Side-chain replacements in a minibinder against a DUF779 domain-containing protein

The target was a DUF779 domain-containing protein, represented by this sequence: MPHETAAEEARVGGAPPARAPEAVAAPSRVDVTPEAAAFLVVLTAQHGPLMFHQSGGCCDGSSPMCYPVGFFRVGAVDVHLGDLHVDGIDPIEVYMSRSQFEYWKWTHLTIDVVPGRGAGFSVESPEGKRFLIRSRLLVDDELEAFGLAAPTGA

The starting binder had this sequence: SRRELYERQYREGEEFFRRMMQTYERSRRRAEEEGDEDWLEYLRDNEEDFRRQYEQMQRELRELIRQH

The predicted pose of the binder on its target:
């Protein structure tokens, strides 16, 4: 049960989550489940530092691509959503294409992992697992923190 | 420069390809040891698709390098 021990150590109450919860000044647009976090530690050992990019998909359950840092060129057409903080590895940057961000900017995204078939260039493809997005609408405090105004007809 | 960026991306793509091929080989060996024929078929198909996409990406980068 080595993976449970590592996951338990990462979640032990004596050490707060990587996001220093008492001092958090702003909410994040992104998060990661414990299962995906444990898998990302394994993938980082295999491939070095990782990043995520979402360029397609319009709905909950879409699969972001997971690449080694340096492989995917981030440019002006991309938006940095935030970082995933996973104990034991460097923060994992999460990007989205600008066109997708215009669709998703009112949502919070949690990266999860399930059994399945990953996408071609994504590093998890040989592992029998697939990353996916779990989404929810941002709540009012989050919208205010990001400077998003409610639609006029609200 | 743009040429230098494309050349770096080309080299990083080669490194990524080599690492992914090693991962596919390891997964295939595990699937063979377990007798998992469905998984072997997946690995073959997905590796072939990965290789095809990689080769197309590298052709496009080489063209961009030539142009700049």
């Amino acid at each position: 049960m080595p993976h449970e021990t590592a996951a338990e150590e990462a979640r032990v109450g004596g050490a707060p989550p990587a996001r220093a919860p008492e001092a958090v000044a702003a909410p994040s647009r992104v998060d990661v489940t414990p299962e995906a976090a444990a898998f990302l530690v394994v993938l980082t050992a295999q491939h070095g530092p990782l990043m995520f990019h979402q360029s397609g998909g319009c709905c909950d359950g879409s699969s972001p691509m997971c690449y080694p840092v340096g492989f995917f060129r981030v440019g002006a057409v991309d938006v940095h959503l935030g970082d995933l903080h996973v104990d034991g590895i460097d923060p994992i940057e999460v990007y989205m294409s600008r066109s997708q961000f215009e669709y998703w900017k009112w949502t919070h995204l949690t990266i999860d992992v399930v059994p399945g078939r990953g996408a071609g260039f994504s590093v998890e493809s040989p592992e029998g697992k697939r990353f996916l997005i779990r989404s929810r609408l941002l709540v009012d405090d989050e919208l205010e923190a990001f400077g998003l105004a409610a639609p006029t007809g609200a | 420069s743009r040429r230098e960026l494309y050349e770096r991306q080309y080299r990083e793509g080669e490194e990524f390809f080599r690492r992914m091929m090693q991962t596919y080989e390891r997964s295939r060996r595990r699937a063979e040891e377990e007798g998992d024929e469905d998984w072997l078929e997946y690995l073959r198909d997905n590796e072939e698709d990965f290789r095809r996409q990689y080769e197309q990406m590298q052709r496009e980068l080489r063209e961009l390098i030539r142009q700049h």

All structures and outcomes described here were predicted by computation, and none rests on a binding measurement.

Round 1. Carrying E to L at position 12 and R to V at position 30, the binder formed a predicted interaction far weaker than that of the starting design. In the binder's first helix, E12 had rested against target G70 and R30 had formed a salt bridge with target E127. The variant could not be placed reliably on the target. Both replacements exchanged a charge for a hydrophobic group, and their effects could not be separated.

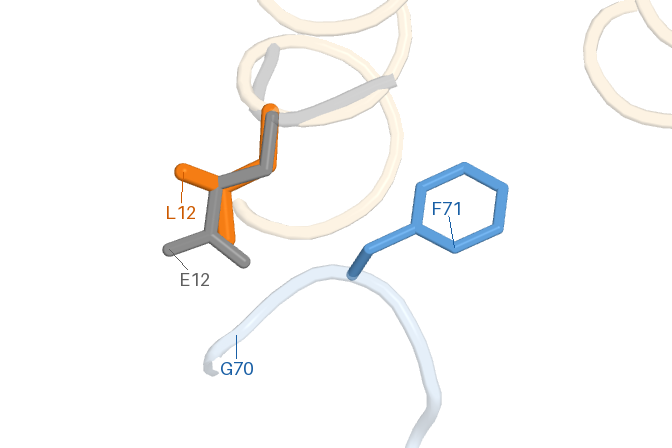
E to L at position 12, overlaid on the earlier pose near target G70 and F71, with the old side chain gray, the new one orange and target residues blue. Here and below, any dashes link polar atoms that lie close in one sampled model; the text goes by what most predictions agree on, which may be fewer bonds.

Round 2. When L to M at position 43 was introduced into the starting design, predicted binding declined. L43, in the binder's second helix, had lain against target P126, whereas the methionine variant had no dependable pose. Branched leucine may fit the proline ring better than a longer, more flexible chain.

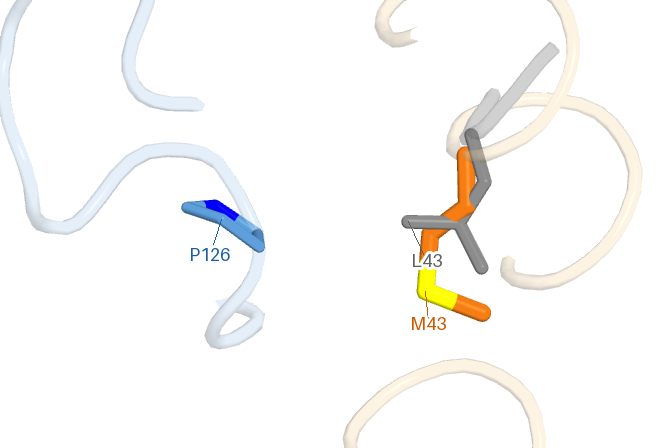
L to M at position 43, beside target P126.

Round 3. Q to V at position 53 was evaluated for its effect on binding, and the prediction was strongly unfavorable. Q53 of the second helix had contacted target F121, and with valine the binding arrangement became uncertain. Valine is shorter and less suited to a helix, either of which could have mattered. The starting design was retained.

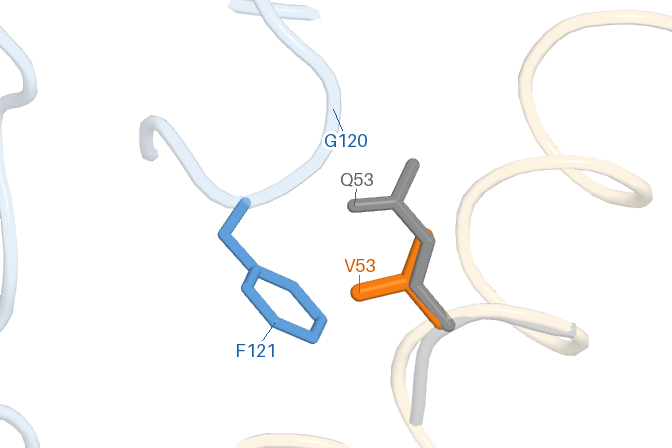
Q to V at position 53, overlaid on the earlier pose near target G120 and F121.

Round 4. The binder carrying S to A at position 27 outperformed the starting design in predicted binding. S27 of the first helix had touched target P126 and hydrogen-bonded to its backbone, while alanine kept only the nonpolar contact. The bond was apparently dispensable, and alanine may have helped by steadying the helix and offering a methyl group to the proline ring. This variant became the best design so far.

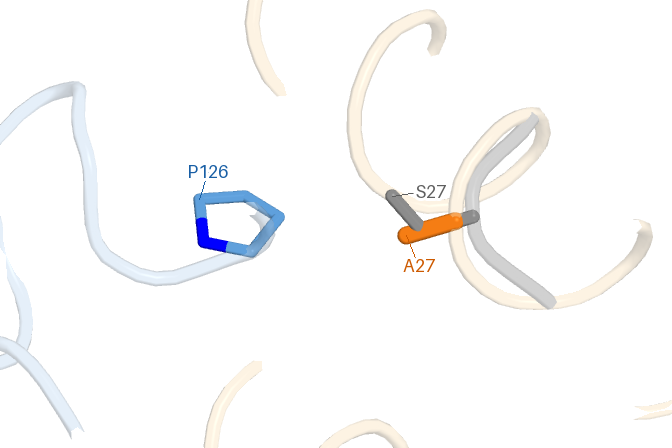
S to A at position 27, beside target P126.

Round 5. The variant with E to W at position 12 and M to R at position 20 was expected to bind far more weakly than the best design so far. Binder E12 had met target G70, and M20, also in the first helix, had nestled against target H47, V123 and P126. No trustworthy pose emerged for the variant. A charge on that largely nonpolar patch was a plausible cause, although the bulky tryptophan could also have been responsible.

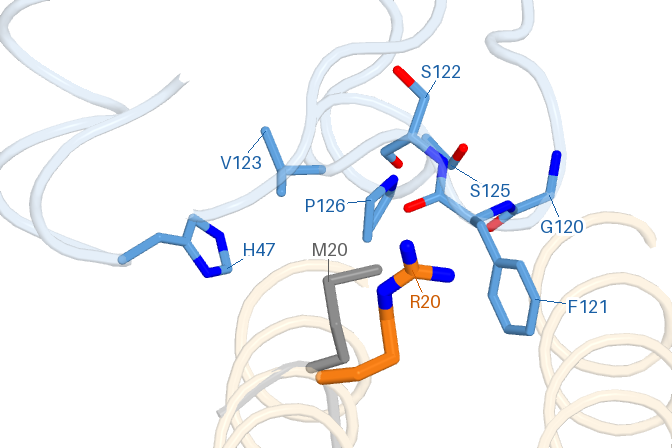
M to R at position 20, overlaid on the earlier pose among target residues including H47, V123 and P126.

Round 6. For predicted binding, T to S at position 23 together with M to Q at position 57 was beneficial. Position 23 in the first helix still touched target P126, and position 57 in the second still touched target F71. Elsewhere, binder Q9 gained a hydrogen bond to the backbone of target F71, while binder F16 lost contact with target F121 and binder R30 lost its salt bridge to target E127. These shifts suggested a small reseating of the binder, attributable to neither replacement alone. Both were carried forward.

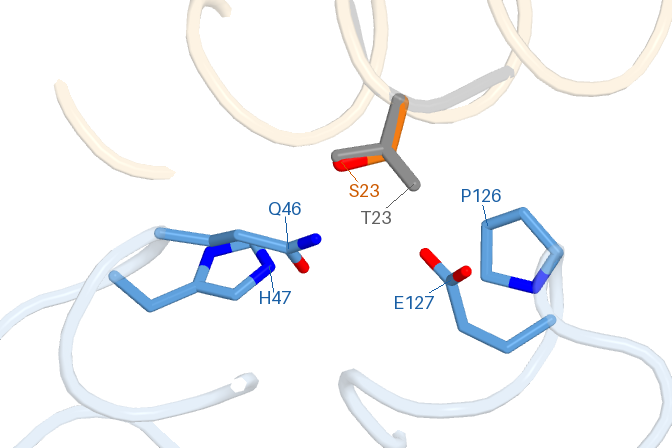
T to S at position 23 near target Q46, H47, P126 and E127, with the old binder overlaid on the new pose.

Round 7. With R to K at position 30 and Y to L at position 54, the modelled interaction roughly matched that of the best design so far. Neither residue at position 30 engaged the target consistently. In the second helix, Y54 had only grazed target F121, whereas leucine settled against target F71. The new hydrophobic contact brought no evident advantage, and the pair was not kept.

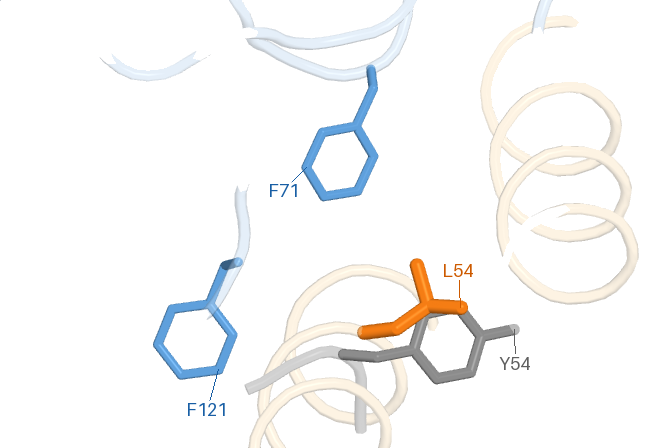
Y to L at position 54, near target F71 and F121.

Round 8. When F to Q at position 50 was introduced, predicted binding declined sharply. F50 of the second helix had lain against target F121, and the glutamine variant lacked a well-defined pose. A flexible, polar amide probably could not reproduce the broad nonpolar contact between two aromatic rings.

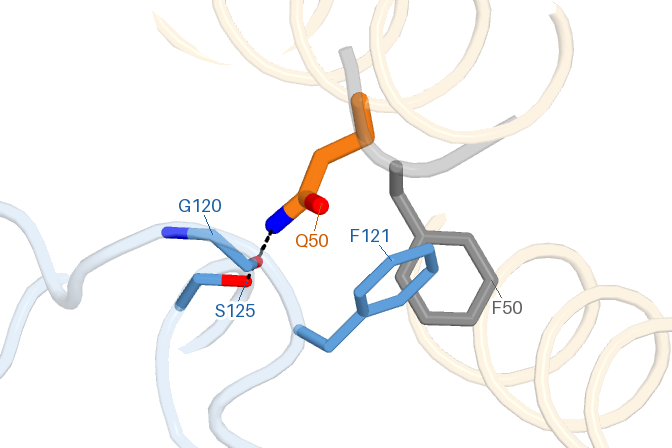
F to Q at position 50, near target G120, F121 and S125.

Round 9. F to H at position 50 and L to F at position 64 were evaluated together, and the computed effect on binding was strongly unfavorable. Histidine preserved the contact with target F121 and added a hydrogen bond to the backbone of target G120. Near the end of the second helix, L64 had brushed target R73, but phenylalanine made no lasting contact. Binder Q9 also lost its bond to target F71. Taken with round 8, this suggested that position 50 preferred a nonpolar ring, though position 64 may have contributed.

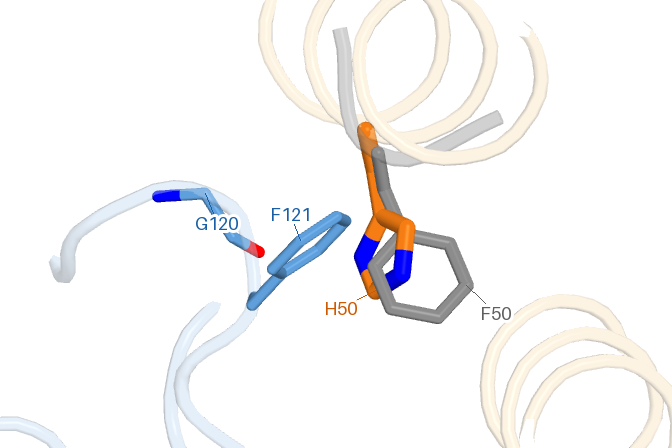
F to H at position 50, near target G120 and F121.

Round 10. The binder carrying N to D at position 46 about equalled the best design so far in predicted binding. N46 of the second helix had skimmed target G118, G120 and S125. Aspartate formed a hydrogen bond with target S125, while binder W39 lost contact with target R117. Gain and loss may have cancelled, and the replacement was not retained.

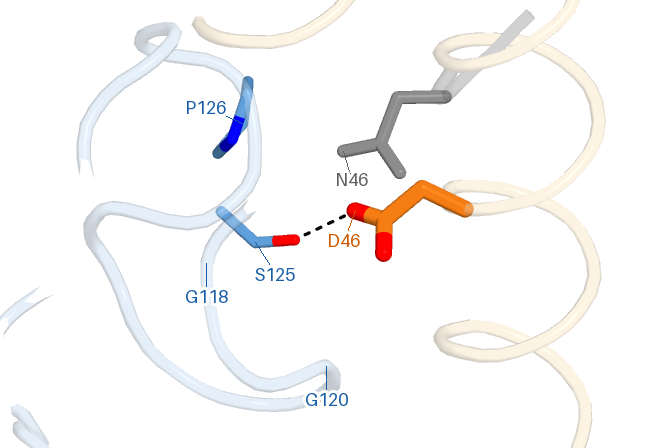
N to D at position 46, near target G118, G120, S125 and P126.

Round 11. The variant with R to N at position 30 was expected to bind about as tightly as the best design so far. Neither side chain held a stable contact, although binder F16 newly reached target H47. As in round 7, position 30 seemed to matter little once its salt bridge had gone. Arginine stayed in place.

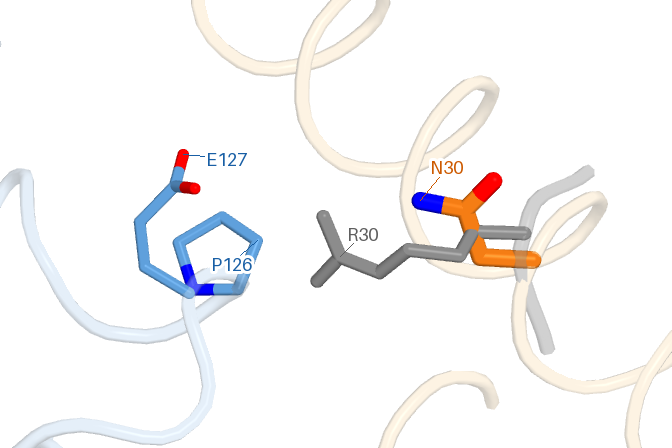
R to N at position 30, near target P126 and E127.

Round 12. For modelled binding, Q to I at position 57 was essentially neutral. Glutamine had touched target F71, and isoleucine reached both F71 and F121. Binder Y24 and N46 gained hydrogen bonds to target S125, while binder L43 lost contact with target P126. Position 57 thus appeared to accept polar and nonpolar side chains alike, and glutamine was kept.

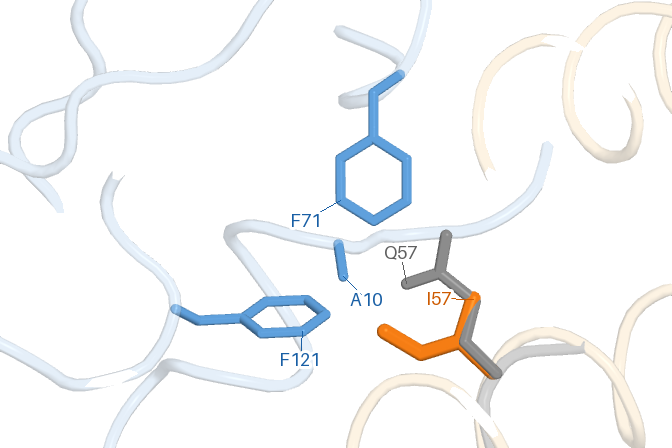
Q to I at position 57 near target A10, F71 and F121, with the old binder overlaid on the new pose.

Round 13. Carrying S to L at position 23, the binder formed a far weaker predicted interaction than the best design so far. Serine had sat against target P126, but the leucine variant could not be positioned with confidence. Since threonine and serine had both been accommodated, leucine was probably too large for the space.

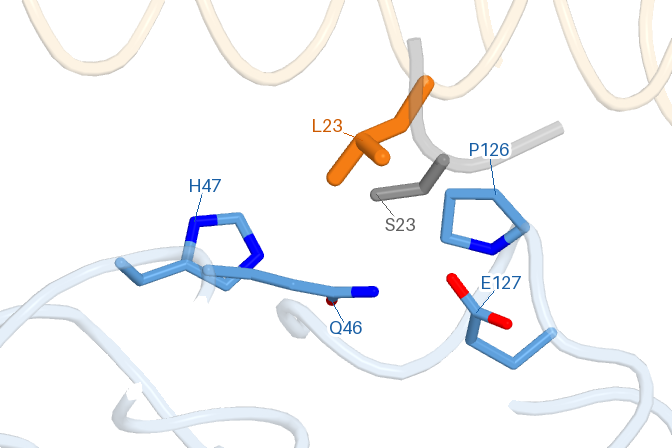
S to L at position 23, near target Q46, H47, P126 and E127.

Round 14. When R to S at position 19 was introduced, predicted binding improved. R19 of the first helix had leaned on target H47. Serine kept that contact and added a hydrogen bond to the same residue, while binder M20 ceased to touch it. A short hydroxyl side chain may partner this histidine at less cost than a long, mobile arginine. The replacement was carried forward.

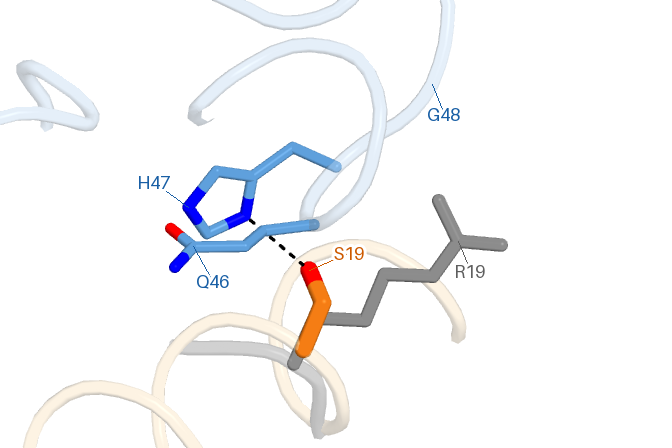
R to S at position 19, near target Q46, H47 and G48.

Round 15. F to Y at position 16 was evaluated, and its predicted effect on binding was about neutral. Both rings, projecting from the first helix, fitted against target P68, F71 and V123. Tyrosine added hydrogen bonds to the backbone of target F121 and V123, and binder Y24 gained one to target S125. The new bonds may only have repaid the cost of removing polar groups from water. Phenylalanine was retained.

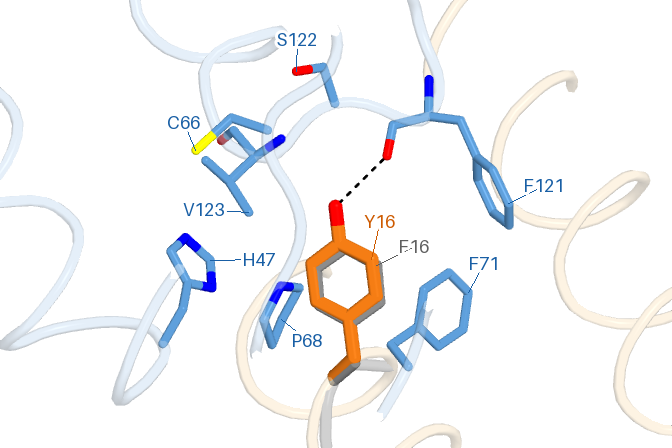
F to Y at position 16, among target residues including P68, F71, F121 and V123.

Round 16. The binder carrying Y to F at position 42 underperformed the best design so far in predicted binding. Y42 of the second helix had lain along target R117 and hydrogen-bonded to the backbone of target G118 and S125. Phenylalanine kept only the R117 contact. Binder Q9 newly touched target R73, and binder Y24 and N46 bonded to target S125, but these gains apparently did not make up for the missing hydroxyl.

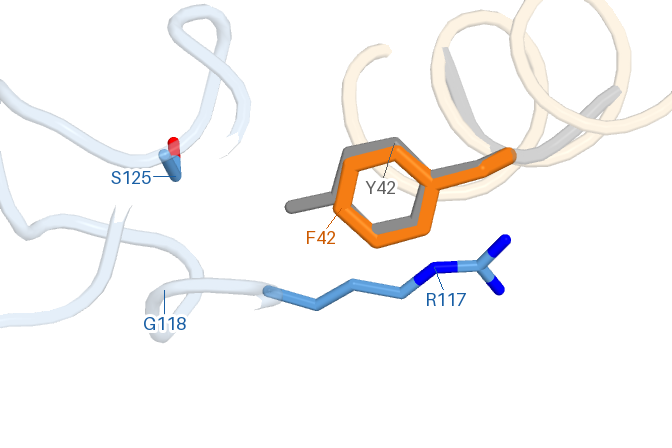
Y to F at position 42 near target R117, G118 and S125, with the old binder overlaid on the new pose.

Round 17. The variant with Y to V at position 54 was expected to bind about as tightly as the best design so far. Valine made firmer contact with target F121 than tyrosine had. As with leucine in round 7, added hydrophobic contact here seemed to contribute little, and the replacement was not kept.

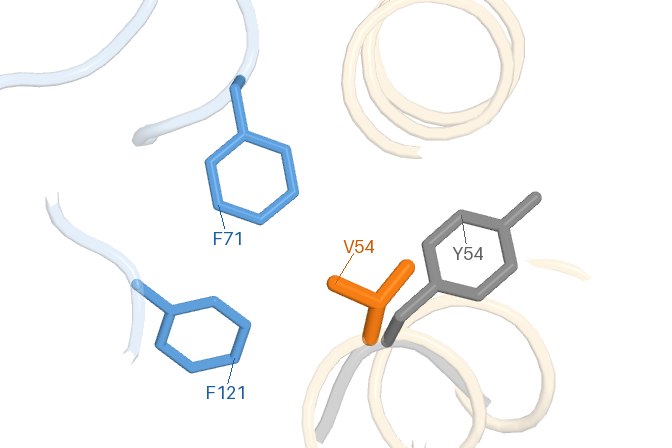
Y to V at position 54, near target F71 and F121.

The best design overall came from round 14 and had this sequence: SRRELYERQYREGEEFFRSMMQSYERARRRAEEEGDEDWLEYLRDNEEDFRRQYEQQQRELRELIRQH

It combined R to S at position 19, T to S at position 23, S to A at position 27 and M to Q at position 57. Its predicted binding was far better than that of the starting design, and its interface was modelled with confidence.

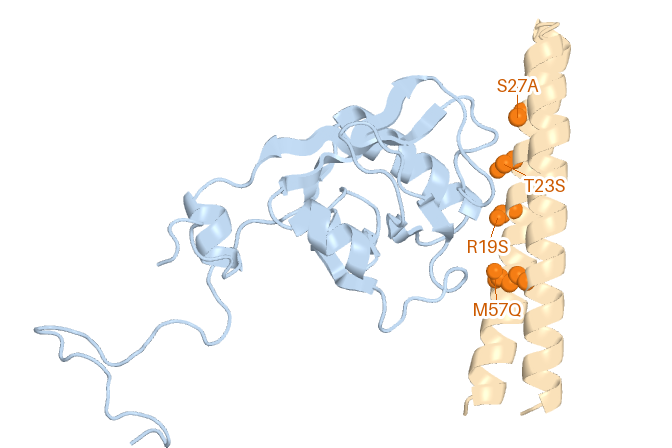
The whole final complex, with the target pale blue, the binder pale orange and the side chains that differ from the start as orange spheres.

The predictions favored a binder that covered two largely nonpolar regions of the target. Around target P126, they favored small residues at binder positions 23 and 27, serine and alanine respectively, accompanied by M20, Y24 and L43. Across target P68, F71, F121 and V123, they favored phenylalanine or tyrosine at binder position 16, phenylalanine at 50 and glutamine over valine at 53. The preferred polar contacts came from binder S19 to target H47 and from binder Y42 to the backbone of target G118 and S125. Binder Q9 and W39 also contacted the target but, like Y24, were never varied. Positions 46, 54 and 57 tolerated the alternatives tried, as did position 30 in the later designs.

The predictions disfavored bulk at position 23, methionine at 43, a polar side chain at 50 and loss of the hydroxyl at 42. Hydrophobic residues at 12 and arginine at 20 also warranted caution, although they were tested only in paired replacements. Added hydrogen bonds or contacts did not by themselves improve predicted binding, which appeared to depend more on how well the size and polarity of each side chain suited its site.